Editing an antibody Fv against a plant SKP1-like protein

Target, SKP1-like protein from Viridiplantae: MDEKVKLRSADGEIFEVDADVAFSSLTIKNMIEDTGASTPVPVPNVNSKVLSKIIEYCNYHVEQERKAGNADEQTKSQLETESKRWDKDYINVDQAVLYDLILAANFLNIKGLLDLCCQTVAEIIKGKTPEQIRQYFHIKNDFTPEEEEEVRKENQWAFE

Starting Fv: VH: QVQLVQSGAEVKKPGASVKVSCKASGYSFTKAPINWVRQAPRQGLEWMGMILPIYGQTRYAQKFKDRVTMTRDTSTSTVYMELSSLRSEDTAVYYCARGSLALLVLLFDYWGQGTLVTVSS VL: DIVMTQTPLSLSVTPGQPASISCRSSESLDDSDGLLFLYWYLHKPGQPPQLLIYLISVRASGVPDRFSGSGSGTDFTLKISRVEAEDVGVYYCMQSSLFLSTFGGGTKVEIK

Computed backbone of the complex, before any changes:
Amino acid sequence: MDEKVKLRSADGEIFEVDADVAFSSLTIKNMIEDTGASTPVPVPNVNSKVLSKIIEYCNYHVEQERKAGNADEQTKSQLETESKRWDKDYINVDQAVLYDLILAANFLNIKGLLDLCCQTVAEIIKGKTPEQIRQYFHIKNDFTPEEEEEVRKENQWAFE
Amino acid sequence: QVQLVQSGAEVKKPGASVKVSCKASGYSFTKAPINWVRQAPRQGLEWMGMILPIYGQTRYAQKFKDRVTMTRDTSTSTVYMELSSLRSEDTAVYYCARGSLALLVLLFDYWGQGTLVTVSS
Amino acid sequence: DIVMTQTPLSLSVTPGQPASISCRSSESLDDSDGLLFLYWYLHKPGQPPQLLIYLISVRASGVPDRFSGSGSGTDFTLKISRVEAEDVGVYYCMQSSLFLSTFGGGTKVEIK
């Protein structure tokens, strides 16, 4: 599809995406079907940092589906291998970003992304000793006052 | 330092509603989930549900889903649990508990002090 | 919802002796995308519950090493190698999936 949809993040940034990319989110798809997309579709409470990362995932996988269309079995297998490698690089993020993606993917109902995130958490835990887990999670447990203020700013404009 | 402070004890009649507040401080309120857990006299702990303050998304235990509503106010860093159609068996201490940012919402590392709700005729 | 069953319901222990508490889930926790979220809490009268163990076997900060957790599949165990007077209370296992949690029925530990 060549149609474009504009999405508005909670902090007001506009993202233009193909309609089938937007439809990767069942939450966004339902919004578009209910109210149309003639104006930017608000994505409530998802800031631009998280939305950008989500759109990156959706863009890539929609493109992979387009390539797989009527492809033979060998080409589909190659595309799947490429997608798994891409996913590994894509989700190679720190724990805070991974956590934000889990919450947003669940809210936006993007099953593939949620599954990737949950698998990644399992892999992070599986290879660690109890002491390593304690150290890993202790380092990433809390936001600083500066991070808390930044999050408040990012959410404030969405409700004015 | 992380702190969860709950509203005071309440006495209610059967059929009424109660709304318990939980004010959070010392961390980024919007990114950590808040869970509600209760304990009736001589009974075990009972998970009621959770709210994700950043999105306002909620999940409720099946037992309570028709009677419980959880909301939040990000400007005051406060979550609310409202339980309607109260019965005597709803007499309990109600706790809010923070989910860990590092674990998928369900490690309860910090707890409020508890709110006693008494339902009597 | 997953059901968590604890045994025994109560335990009376001579000071300095070991204690063992069993928790069984209605479904295997191994098979759920590799996410094994099993926790142990201690609830003392007049206090909020305290986290003892997370992720089956990891002690929370400040928890003495006499507490240990183990298990897999449907069967999980909390052990106290030497019970002390301060260990009195009700112990709960808890399972969580991504957005849904379930407590076990509790095990009361008392000193003889």

All structures and binding outcomes here were computed, not measured. Numbering runs sequentially along each chain; binder residues are marked VH or VL, and unmarked residues are the target's.

The site was largely helical and hydrophobic. VH Tyr55 lay against target Asn45, Val46, Leu103, Ala104 and Phe107, and VH Lys31 formed a salt bridge with Asp100. CDR-H3 reached Tyr99, Ile102, Val121 and Phe137, while the VL loops covered a surface that included Cys118, Ala122, Ile125 and Ile133.

1. VH p.Ser28Trp was a probable wash for predicted binding. The CDR-H1 serine had no stable contact, whereas tryptophan reached Phe143 and Val151 in a shifted pose. The added hydrophobic contact brought no evident benefit, and the starting Fv remained the working design.

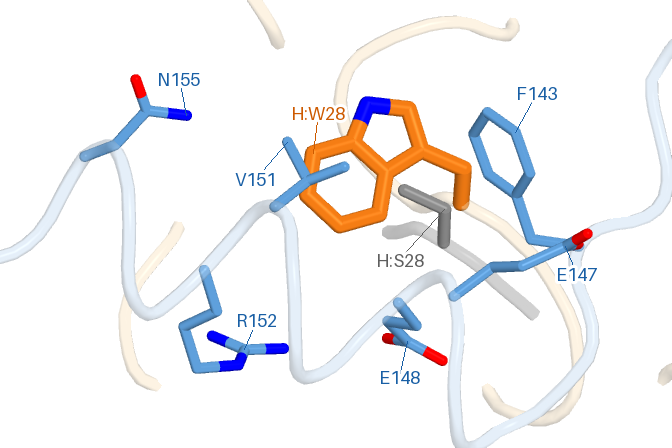
VH p.Ser28Trp, with the old side chain gray, the new one orange and target residues, including Phe143 and Val151, blue. Throughout, dashed lines are the polar contacts of just the one model drawn; the text follows the consensus of the predictions, so the two can differ.

2. With VH p.Ser28Thr, predicted binding held about steady against the working design. Neither small hydroxyl side chain engaged the target, which may explain the indifference, although VL Leu55 lost its contact with Ile133. The edit was dropped.

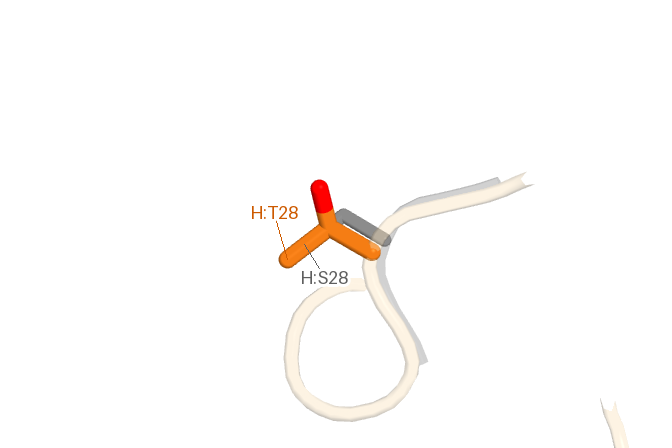
VH p.Ser28Thr, the old binder overlaid on the new pose, with no target residue near enough to draw.

3. The VH p.Val105Ile variant was predicted to bind more tightly. In CDR-H3, valine had made no lasting contact, but isoleucine settled against Phe137 as the pose shifted. Its extra carbon plausibly gave the reach to meet the aromatic ring while preserving the branched shape. The edit entered the working design.

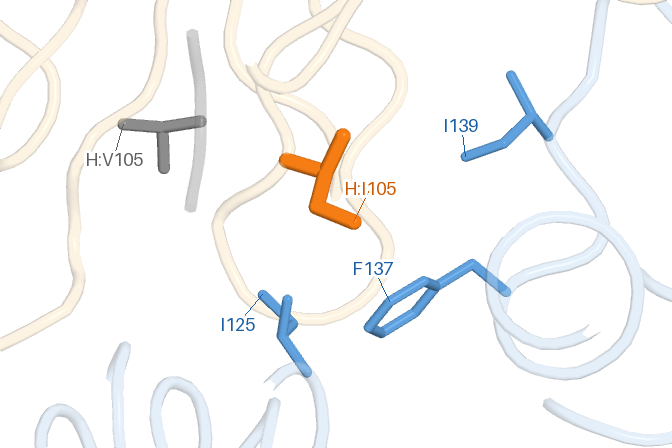
VH p.Val105Ile near Ile125, Phe137 and Ile139, the old binder overlaid on the new pose.

4. Modelling VL p.Asp31Leu with VL p.Leu100Thr suggested better binding. The CDR-L1 aspartate had lacked a stable partner; its replacement lay on Ala122 and Ile125, a nonpolar patch likely to suit leucine better than a carboxylate. VL position 100 had no persistent contact either way. The pose shifted, and VL Leu98 gained Ile102. Both edits were kept, their separate contributions unknown.

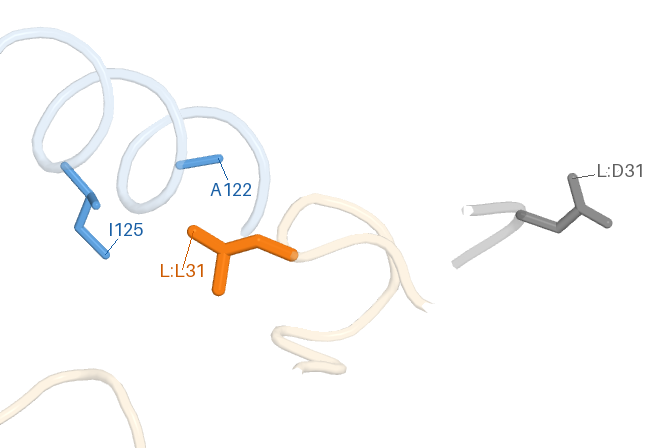
VL p.Asp31Leu beside Ala122 and Ile125, the old binder overlaid on the new pose.

5. In the presence of VL p.Leu31Thr and VL p.Leu55Asn, modelled binding appeared greatly diminished. VL Thr31 let go of Ala122 and Ile125, and VL Asn55 only grazed Ile125 and Ile133, where leucine had rested. The pose moved, and VL Leu98 lost Ile102. Polar side chains probably covered this hydrophobic surface poorly, though neither edit was tested alone. Both were discarded.

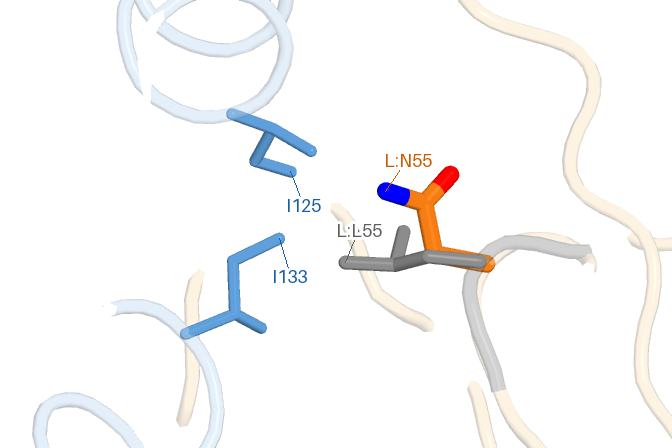
VL p.Leu55Asn beside Ile125 and Ile133, the old binder overlaid on the new pose.

6. With VH p.Ala102Gly and VL p.Ser101Ala introduced, predicted affinity rose. VH Ala102 had brushed Gln95 and Phe137, and glycine brushed Gln95 and Tyr99; VL position 101 stayed disengaged. Elsewhere, VL Ser61 gained Lys140 and VL Leu98 lost Ile102. Glycine may have let CDR-H3 relax, but the contacts did not clearly explain the gain or single out either edit. Both were carried forward.

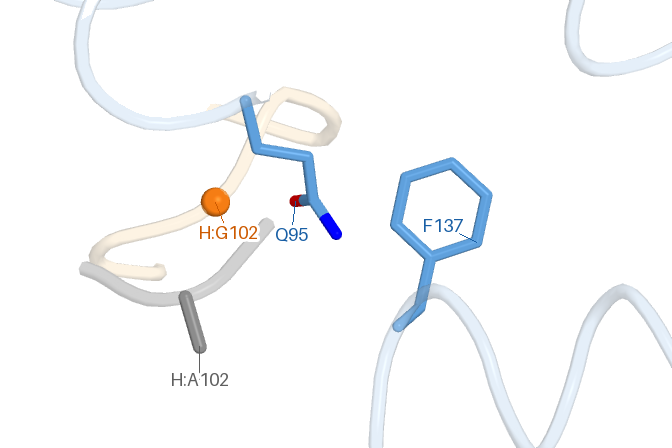
VH p.Ala102Gly with target Gln95 and Phe137.

7. VH p.Ser28Thr with VH p.Leu106Ile was predicted to be a large impairment. Neither position held the target before or after, yet the pose shifted and CDR-H3 traded partners. VH Leu103 lost Leu98 and Val121, VH Ile105 moved from Tyr99 to Phe137, VH Leu104 gained Val121, and the VH Gly102 backbone hydrogen-bonded to Gln95. The new contacts apparently did not repay the losses, and the pair was dropped.

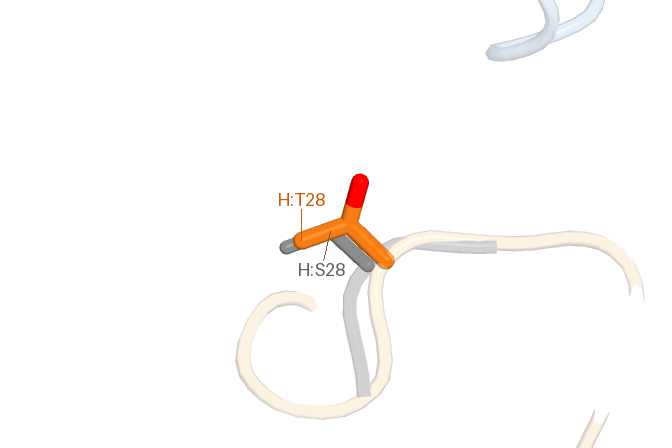
VH p.Ser28Thr, the old binder overlaid on the new pose, with no target residue in drawing range.

8. With VH p.Ser28Thr and VH p.Ala32Leu, computed binding deteriorated. In a shifted pose, the previously idle VH position 28 lay against Glu160 and hydrogen-bonded to its backbone. VH Leu32, like alanine, merely skimmed Tyr99, so its bulk seemed to add little. VL Leu98 regained Ile102, while VL Val58 lost Ile133. The cause of the decline remained unclear, and neither edit was kept.

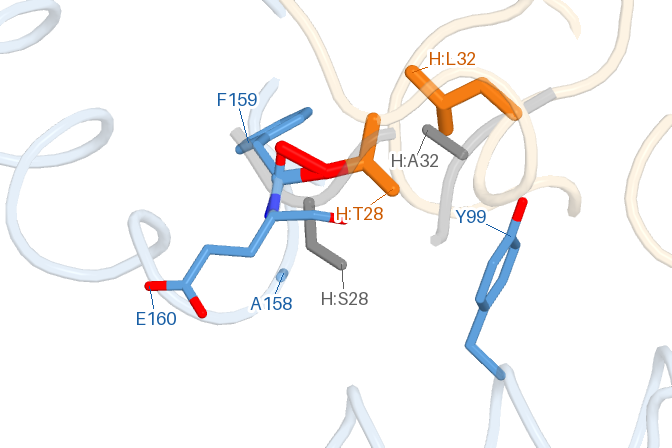
VH p.Ser28Thr and VH p.Ala32Leu with Tyr99, Ala158, Phe159 and Glu160.

9. The variant carrying VH p.Leu106Ile and VL p.Asp33Ser was predicted to bind far less tightly. Neither original residue had a stable contact; now VH Ile106 met Ile125 and VL Ser33 grazed Gln119. These contacts came with a different pose, presumably a poorer overall fit. The working design stood.

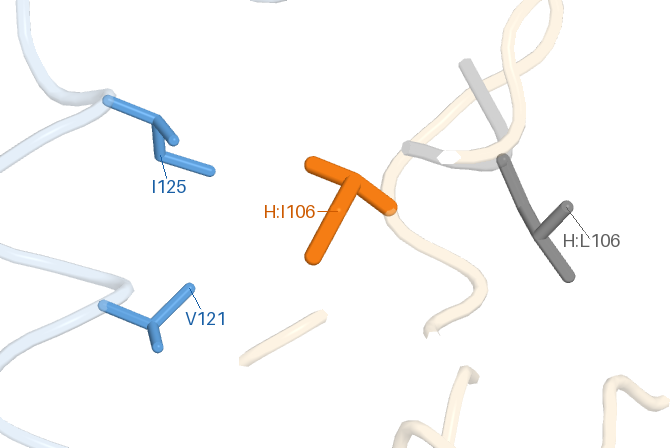
VH p.Leu106Ile near Val121 and Ile125, the old binder overlaid on the new pose.

10. Modelling VH p.Ala32Leu with VH p.Leu106Ile suggested poorer binding. VH position 32 still only brushed Tyr99, and VH position 106 remained without a partner. As the pose shifted, VL Leu98 gained Leu114 and VL Val58 lost Ile133, hinting at an indirect cost. Both edits were set aside.

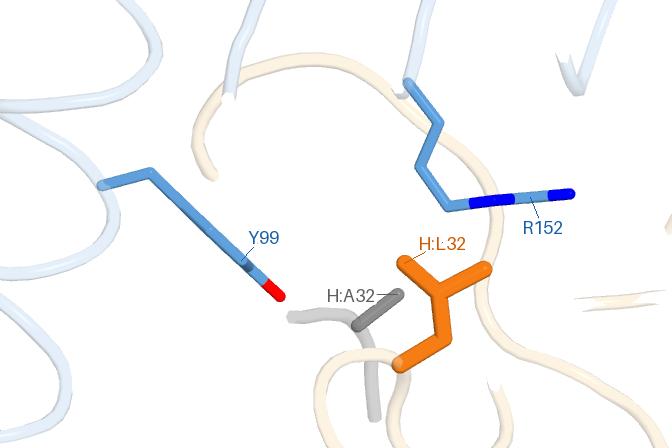
VH p.Ala32Leu with target Tyr99 and Arg152.

11. In the presence of VH p.Leu106Ile alone, predicted binding appeared diminished. Neither isomer engaged the target, but neighbouring VH Leu104 exchanged Phe137 for Ile102 and Val121, VH Ile105 lost Tyr99, and VL Val58 lost Ile133. Branching closer to the backbone may have reshaped CDR-H3. This round isolated a cost that probably contributed to rounds 7, 9 and 10, and leucine was retained.

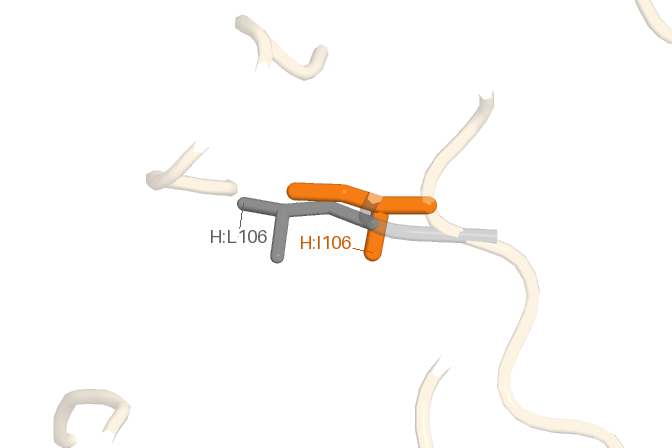
VH p.Leu106Ile, with no target residue close enough to show.

12. With VH p.Ser28Thr and VH p.Leu52Ile introduced, computed affinity stayed about level. VH Thr28 picked up a glancing contact with Asp142. In CDR-H2, isoleucine rested on target Leu103 as leucine had, although VL Phe99 lost its contact with that residue. Either aliphatic shape seemed acceptable at VH position 52, but neither edit was adopted.

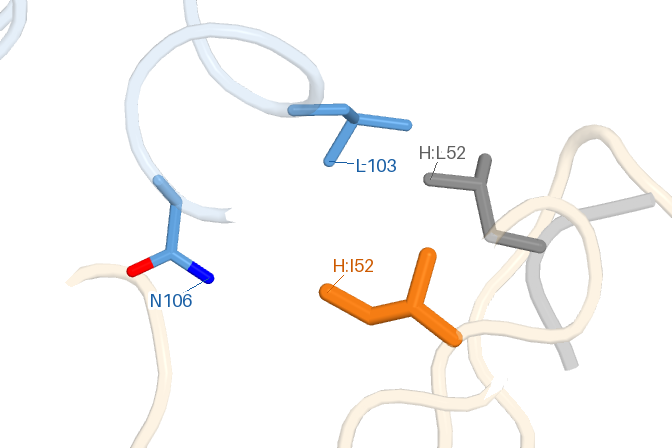
VH p.Leu52Ile with target Leu103 and Asn106.

13. VL p.Tyr54Val with VL p.Phe99Val came out as a severe impairment of predicted binding. The framework tyrosine had spanned Ile133 and Ile139, whereas valine kept only Ile139. In CDR-L3, VL position 99 left target Leu103 and Asn106 for Leu114. Other contacts were reshuffled, with VL Leu31 losing Ile125 and VL Phe37 gaining Val121. Valines probably lacked the span of the aromatic rings, though the blame could not be divided. Both edits were rejected.

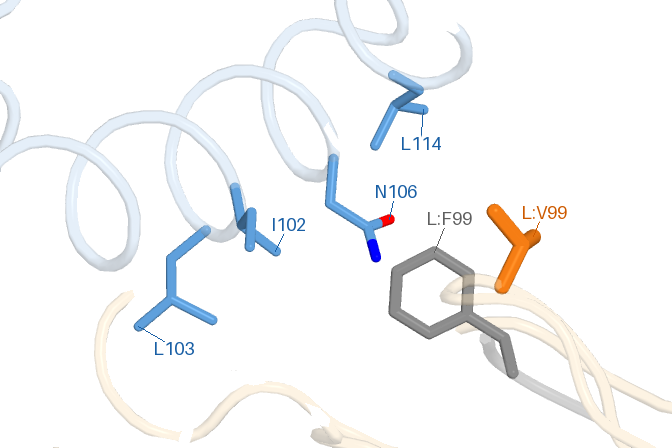
VL p.Phe99Val among target Ile102, Leu103, Asn106 and Leu114.

14. With VH p.Leu101Ile and VH p.Leu103Trp, modelled binding deteriorated sharply. VH position 101 went from grazing Tyr99 to grazing His138 and Asn141. VH Leu103 had nestled among Leu98, Tyr99, Val121 and Tyr136; tryptophan exchanged the two tyrosines for Gln95 and Phe137. The pose shifted, parting VH Ile105 from Tyr99, VL Leu55 from Ile125 and VL Val58 from Ile133. The indole may have been too bulky, but it was not tested alone. Neither edit was kept.

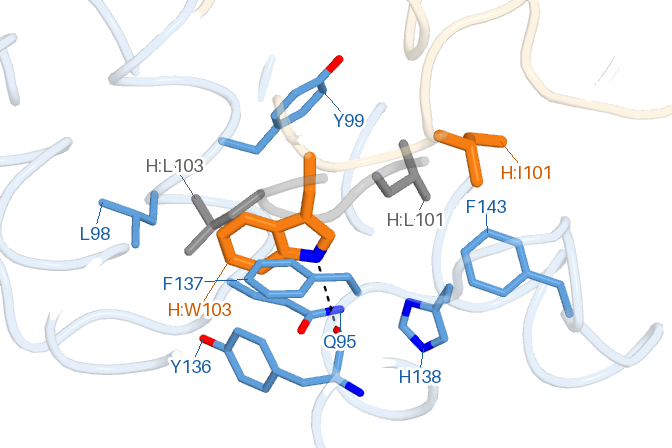
VH p.Leu103Trp and VH p.Leu101Ile with target residues including Leu98, Tyr99, Tyr136 and Phe137.

15. The VH p.Ser100Ile variant was predicted to bind much less tightly. Serine had only skimmed Tyr99, and with isoleucine the Fv could not be placed reliably, leaving no new contacts to interpret. CDR-H3 may need a small or polar residue here. The edit was discarded.

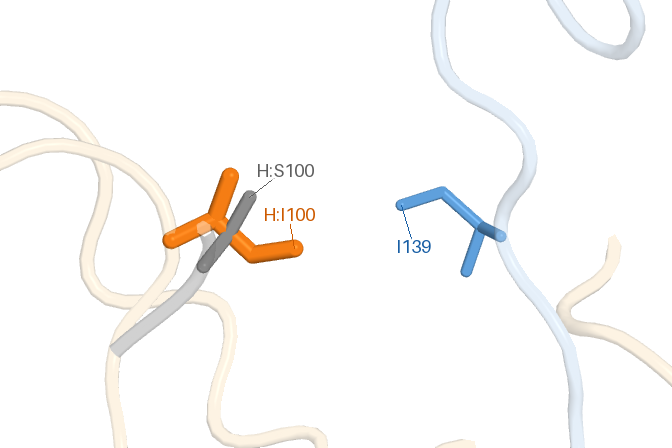
VH p.Ser100Ile near Ile139, the variant overlaid on the earlier design's pose.

The best design overall was the working design from round 6: VH: QVQLVQSGAEVKKPGASVKVSCKASGYSFTKAPINWVRQAPRQGLEWMGMILPIYGQTRYAQKFKDRVTMTRDTSTSTVYMELSSLRSEDTAVYYCARGSLGLLILLFDYWGQGTLVTVSS VL: DIVMTQTPLSLSVTPGQPASISCRSSESLDLSDGLLFLYWYLHKPGQPPQLLIYLISVRASGVPDRFSGSGSGTDFTLKISRVEAEDVGVYYCMQSSLFTATFGGGTKVEIK

It carried VH p.Ala102Gly, VH p.Val105Ile, VL p.Asp31Leu, VL p.Leu100Thr and VL p.Ser101Ala. It was predicted to bind far better than the starting Fv, through a confidently modelled interface.

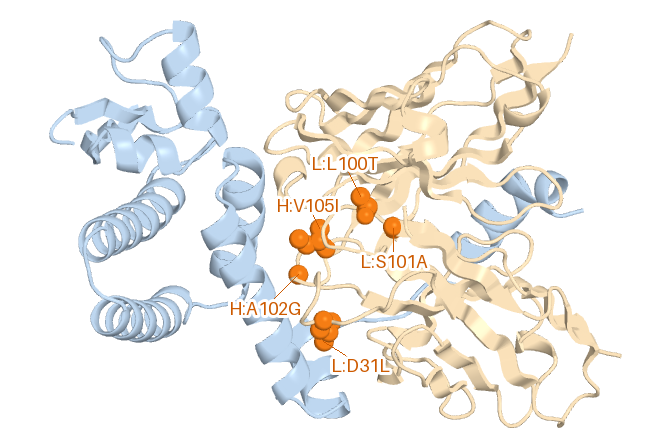
The whole final complex, with the target pale blue, the binder pale orange and side chains that differ from the start as orange spheres.

The predictions favored broad, well-fitted hydrophobic coverage of this target. In CDR-H3 that meant aliphatic side chains: VH Leu103 among Leu98, Tyr99, Val121 and Tyr136, VH Leu104 on Phe137, VH Ile105 now on Tyr99, and VH Leu107 on Ile139. VL Leu31, VL Leu35, VL Leu55 and VL Val58 covered the surface from Cys118 to Ile133. Aromatic rings spanned wider patches, with VH Tyr55 around Phe107, VL Tyr54 across Ile133 and Ile139, and VL Phe99 on target Leu103 and Asn106. Hydrogen bonds supplemented this, including VH Arg59 to Asn106 and the VL Ser61 backbone to Ile139 and Asn141.

The predictions also favored keeping VH Ser100 and VH Leu106, despite their scant contact with the target. They disfavored, as tested in pairs, polar residues at VL positions 31 and 55, valines at VL positions 54 and 99, and added bulk at VH position 32 or 103. Extra contacts from VH position 28 brought no predicted gain.